Mutating a nanobody against a mycobacterial pyridoxamine 5'-phosphate oxidase domain protein

The starting design is a 118-residue nanobody modelled against a pyridoxamine 5'-phosphate oxidase N-terminal domain-containing protein from Mycobacteriaceae. Its CDR1, CDR2 and a few framework residues lie along a helical stretch of the target, while CDR3 reaches onto the neighbouring strands and loops. Nothing here is measured in a lab: the structures are predicted, and each effect is judged by computation.

Target: MGANLPVPTFDEVCAAKYVLLTTYTKDGRAKPAAVWAAPEDGELLVWTETTSWKVRRIRNTPRVSLAICDVRGKVRSGEIEGTARVLDTEGTQRARAAITRKYGLLGWVLVKASVVRRGSSGTIGLAVTA

Starting nanobody: QVQLQESGGGLVQPGGSLRLSCAASGSTSSIIVIGWYRQVPGKERELVATILIDGSRYFADSARGRFTISRGNAKNTVYLQMNNLKPEDTAVYYCWSAVSPDVPSFTWGQGTQVTVSS

Numbering is sequential along each chain rather than by an antibody scheme, and residues belong to the nanobody unless I mark them as the target's.

Round 1 combines L52I and S100I. L52 in CDR2 rests against target K112 and A113, and S100 in CDR3 against target E49. Given this pair, the model expects greatly diminished binding. I52 keeps only target A113, I100 just grazes target R118, and Y37 and T50 lose their helix contacts. Isoleucine branches close to the backbone and may fit either site badly, but the two effects cannot be separated.

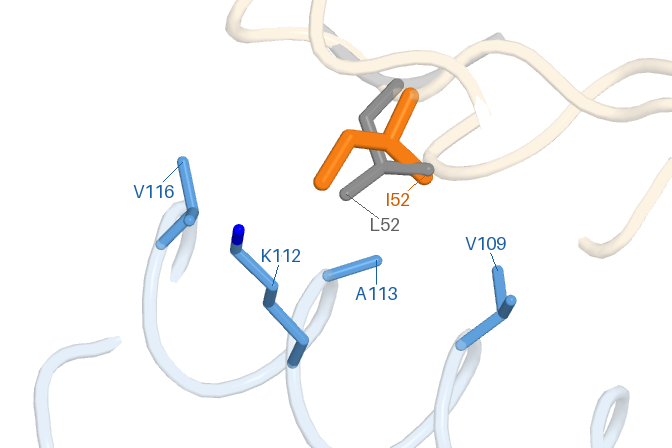
L52I beside target V109, K112, A113 and V116, with the old side chain gray, the new one orange and target residues blue. Only one of the repeated predictions is pictured each time, with dashes for its possible hydrogen bonds; some don't hold up in repeat predictions, and the text doesn't count them.

Round 2 tries P101V in CDR3, where the proline touches target W47, T48 and T123. The predicted outcome is an improvement, and P101V enters the working design. V101 lies against target W47, E49, L110 and S114, and its backbone hydrogen-bonds to target W36 and E49. Replacing proline frees a backbone NH and relaxes the loop, which probably lets it settle against the strands while staying hydrophobic.

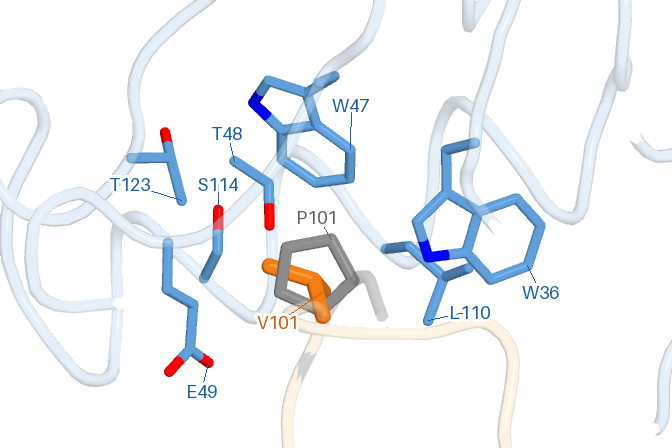
P101V among target W36, W47, T48, E49, L110, S114 and T123.

Round 3 is V99T, at a CDR3 position that now has no steady target contact. The computed verdict is a loss, so valine stays. T99 only brushes target E49 and R118, while V101 gives up target E49 and L110 for T48 and T123. The cost may come from a shift in the loop.

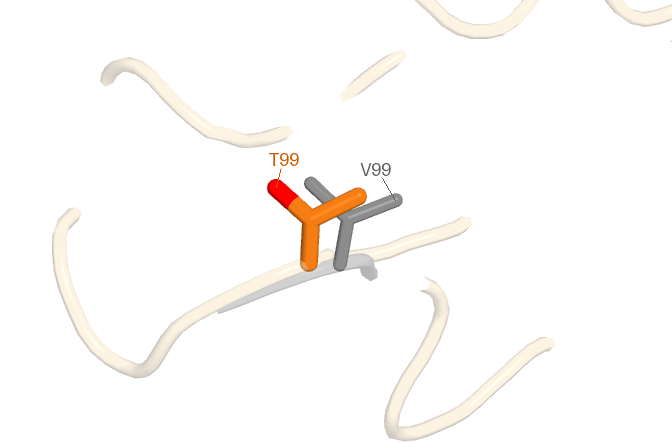
V99T, with no target residue near enough to draw.

Round 4 makes F59T in CDR2, replacing a ring that only skims target L105. Against the working design, predicted binding is weaker. T59 has no steady contact, and V101 and F106 each lose some packing. The phenylalanine may support the nanobody's own structure, though the contacts do not settle this.

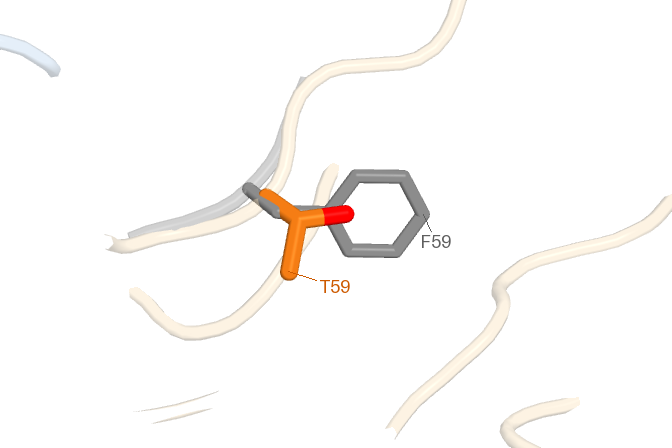
F59T, with no target residue within drawing range.

Round 5 tests F106Q in CDR3, where the ring sits against target W36, L106 and L110. The model rates this a likely better binder, and it joins P101V in the working design. Q106 keeps target W36 and adds a backbone hydrogen bond to target R72, while the S30 and I31 backbones bond to target R117. These polar links may outweigh the contacts lost here and at V101.

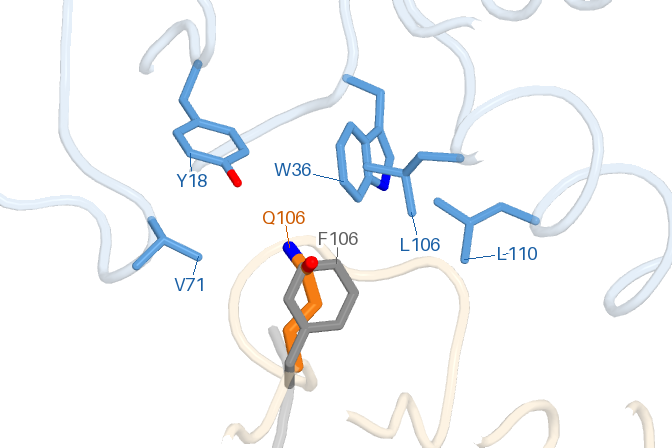
F106Q with target Y18, W36, V71, L106 and L110.

Round 6 pairs I32F with V103I. I32 in CDR1 touches target A113 and R117, and V103 in CDR3 nestles among target Y18, A34, V35, W36 and V71. With both mutations, the model expects diminished binding. I103 keeps the same neighbours and F32 adds target S114, but V33 leaves the helix and P104 loses its backbone bond to target R72. Extra bulk at either site could be pushing nearby residues away.

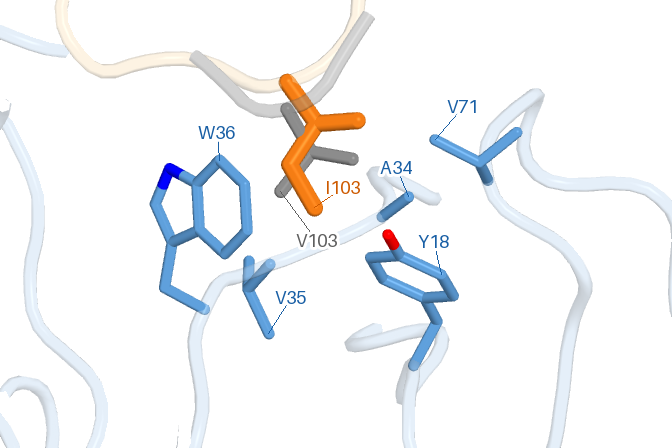
V103I among target Y18, A34, V35, W36 and V71.

Round 7 returns to V99T, now with F106Q present and V99 still making no steady contact. Predicted engagement is essentially unchanged, and the mutation is not kept. T99 also stays off the target. The difference from round 3 suggests that its effect depends on the rest of the loop.

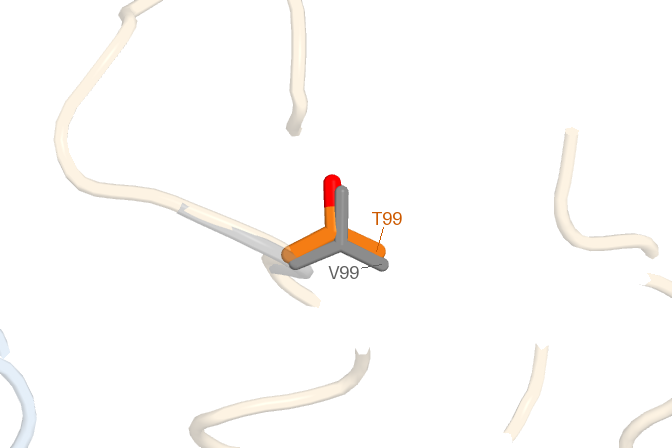
V99T, shown without target residues because none is close enough.

Round 8 puts V103P into the hydrophobic patch of target Y18, A34, V35, W36 and V71. The computed verdict is a large loss. P103 no longer reaches target W36 or V71, and the backbone bonds from V101 to target W36 and from P104 to target R72 disappear. Proline probably both underfills the patch and bends the loop.

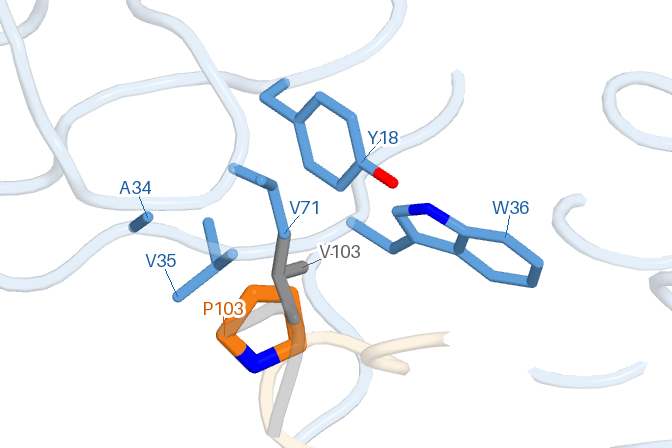
V103P with target Y18, A34, V35, W36 and V71.

Round 9 is P104Y in CDR3, where the proline touches target A34 and bonds through its backbone to target R72. Predicted binding is about equivalent to the working design, which stays as it is. Y104 contacts target A33, A34, R72 and G73 and hydrogen-bonds to the backbone of that A34. Lost backbone bonds at I31 and Q106 may cancel the benefit.

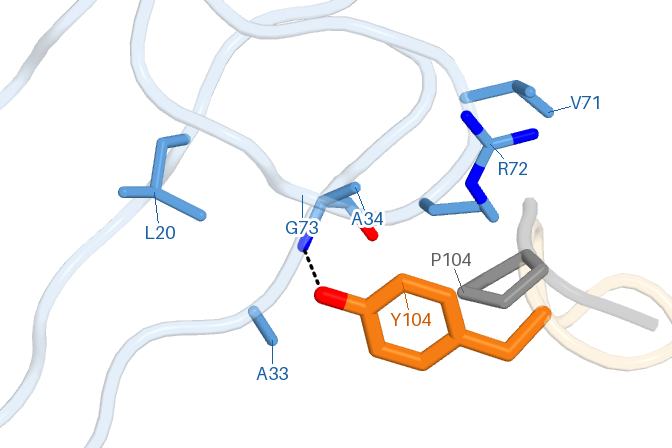
P104Y near target L20, A33, A34, V71, R72 and G73.

Round 10 tries D102P in CDR3, removing an acid that sits near the like-charged target E49. This is likely a far poorer binder, according to the model. P102 touches target V35 and makes a backbone bond with target W36, but V101 loses its own bond to that tryptophan, and I31 and V33 lose helix contacts. Any relief of repulsion seems outweighed by the constraint on the loop.

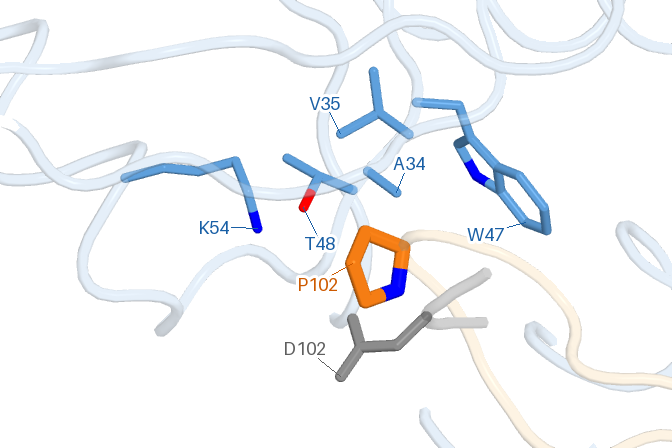
D102P with target A34, V35, W47, T48 and K54.

Round 11 combines S30R and Y58N. S30 in CDR1 bonds through its backbone to target R117, and Y58 in CDR2 lies on target W108 and V109. The model expects roughly unaltered binding, and neither is kept. R30 makes only glancing contact with target R117, while N58 retains both partners, suggesting that the aromatic ring is dispensable.

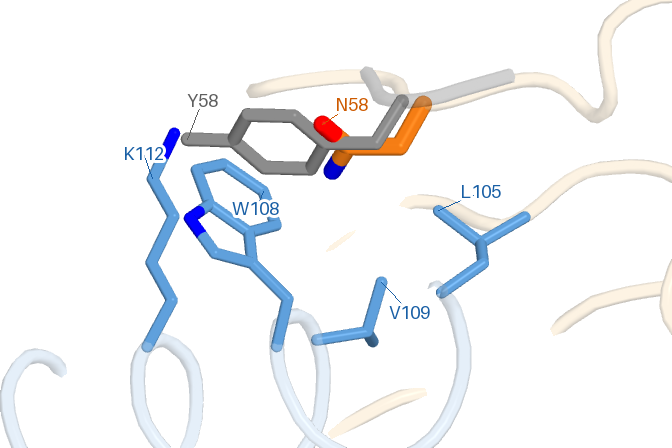
Y58N beside target L105, W108, V109 and K112.

Round 12 makes Y58Q, over target W108 and V109, together with W96M, at a CDR3 residue that leans on target L106. The predicted outcome is a large loss. Q58 keeps its partners, but M96 has no steady contact and framework L47 also loses target L106. Since position 58 accepts asparagine in round 11, the missing tryptophan is the likelier cause, though it is not tested alone.

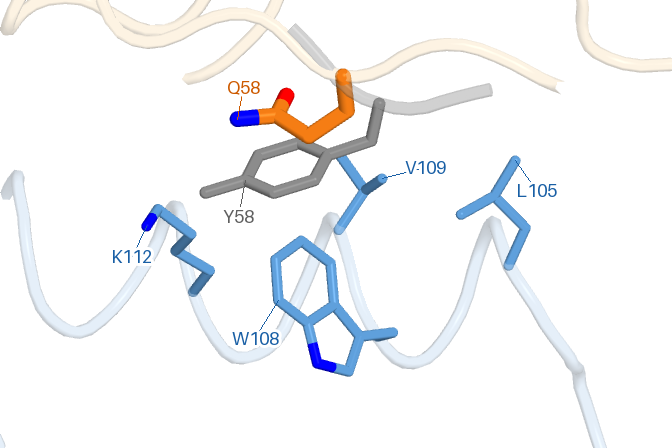
Y58Q beside target L105, W108, V109 and K112.

Round 13 pairs Y58L with P104A, changing the residues that meet target W108 and V109, and target A34 and R72, respectively. The computed verdict is neutral, and the working design stands. L58 holds the same contacts, A104 has no steady ones, and Q106 loses its bond to target R72. A new salt bridge from D102 to target K54 may compensate.

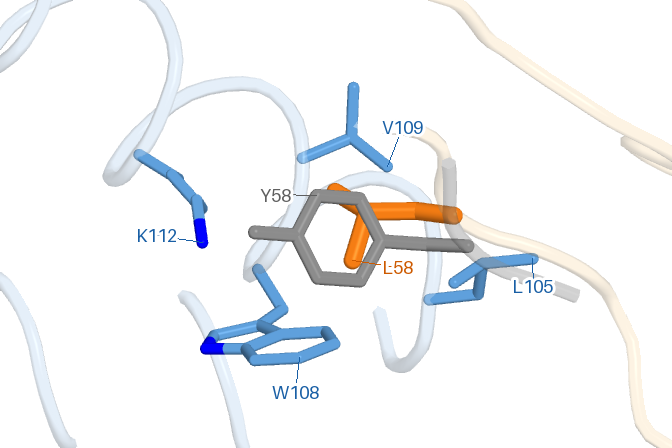
Y58L beside target L105, W108, V109 and K112.

Round 14 combines V99T and D102E, with V99 off the target and D102 near target E49. Predicted binding is stronger than for the working design, and both are carried forward. T99 makes no steady contact. E102 remains near the charge of target E49 but packs against that residue, hydrogen-bonds to its backbone and to target T48, and forms a salt bridge with target K54. V99T alone is neutral on this background in round 7, so glutamate's longer reach is the likely explanation, although the two could cooperate.

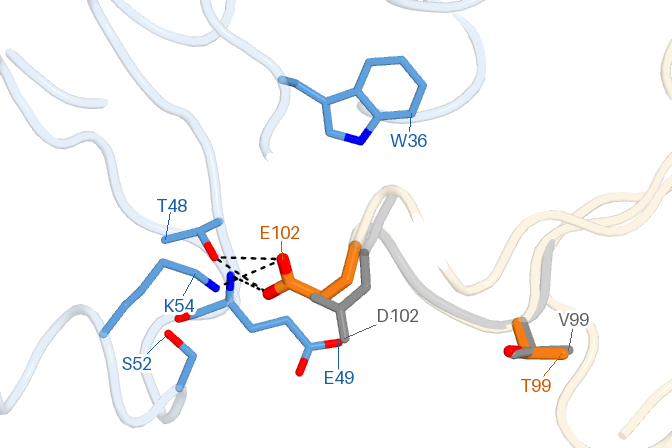
D102E and V99T with target W36, T48, E49, S52 and K54.

Round 15 tests D54Y in CDR2, where the aspartate touches target V116. The model rates it a likely poorer binder, so aspartate stays. Y54 still touches target V116, but I53 no longer does, as though the ring displaces its neighbour.

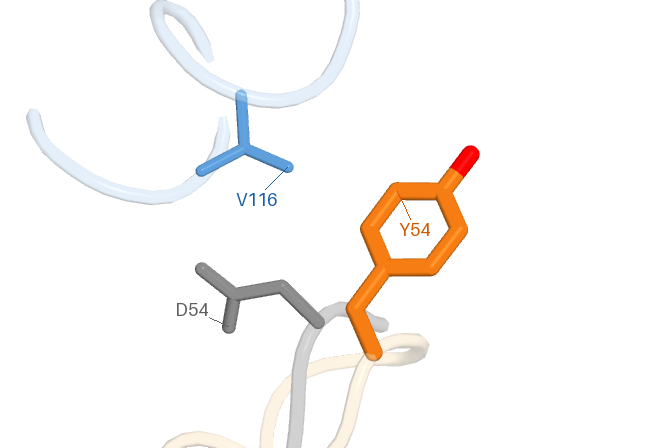
D54Y next to target V116.

The best design overall carries V99T, P101V, D102E and F106Q. It is predicted to bind far better than the starting nanobody, with a confidently modelled interface.

Final nanobody: QVQLQESGGGLVQPGGSLRLSCAASGSTSSIIVIGWYRQVPGKERELVATILIDGSRYFADSARGRFTISRGNAKNTVYLQMNNLKPEDTAVYYCWSATSVEVPSQTWGQGTQVTVSS

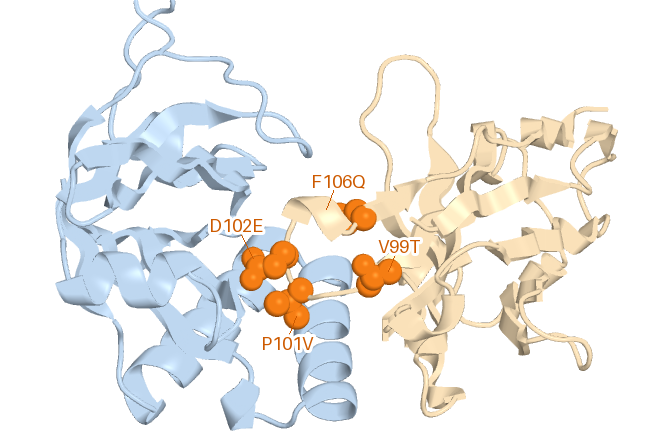
The whole final complex, with the target pale blue, the nanobody pale orange and side chains that differ from the start as orange spheres.

For this target, the predictions favor a binder that covers two surfaces. Along the helical stretch from target L105 to R117, they favor mostly hydrophobic packing from I32, V33, L47, L52, I53 and W96. On the strands and loops, they favor valine at 101 with its backbone free to hydrogen-bond, glutamate at 102 reaching target T48 and K54, a compact valine at 103 beside target Y18 and W36, and glutamine at 106 against target W36, with its backbone bonded to target R72.

Positions 58 and 104 appear tolerant, though nothing tried there improves the prediction. The predictions argue against proline at 102 or 103, tyrosine at 54 and threonine at 59. They also disfavor L52I with S100I, I32F with V103I, and Y58Q with W96M, each judged only as a pair.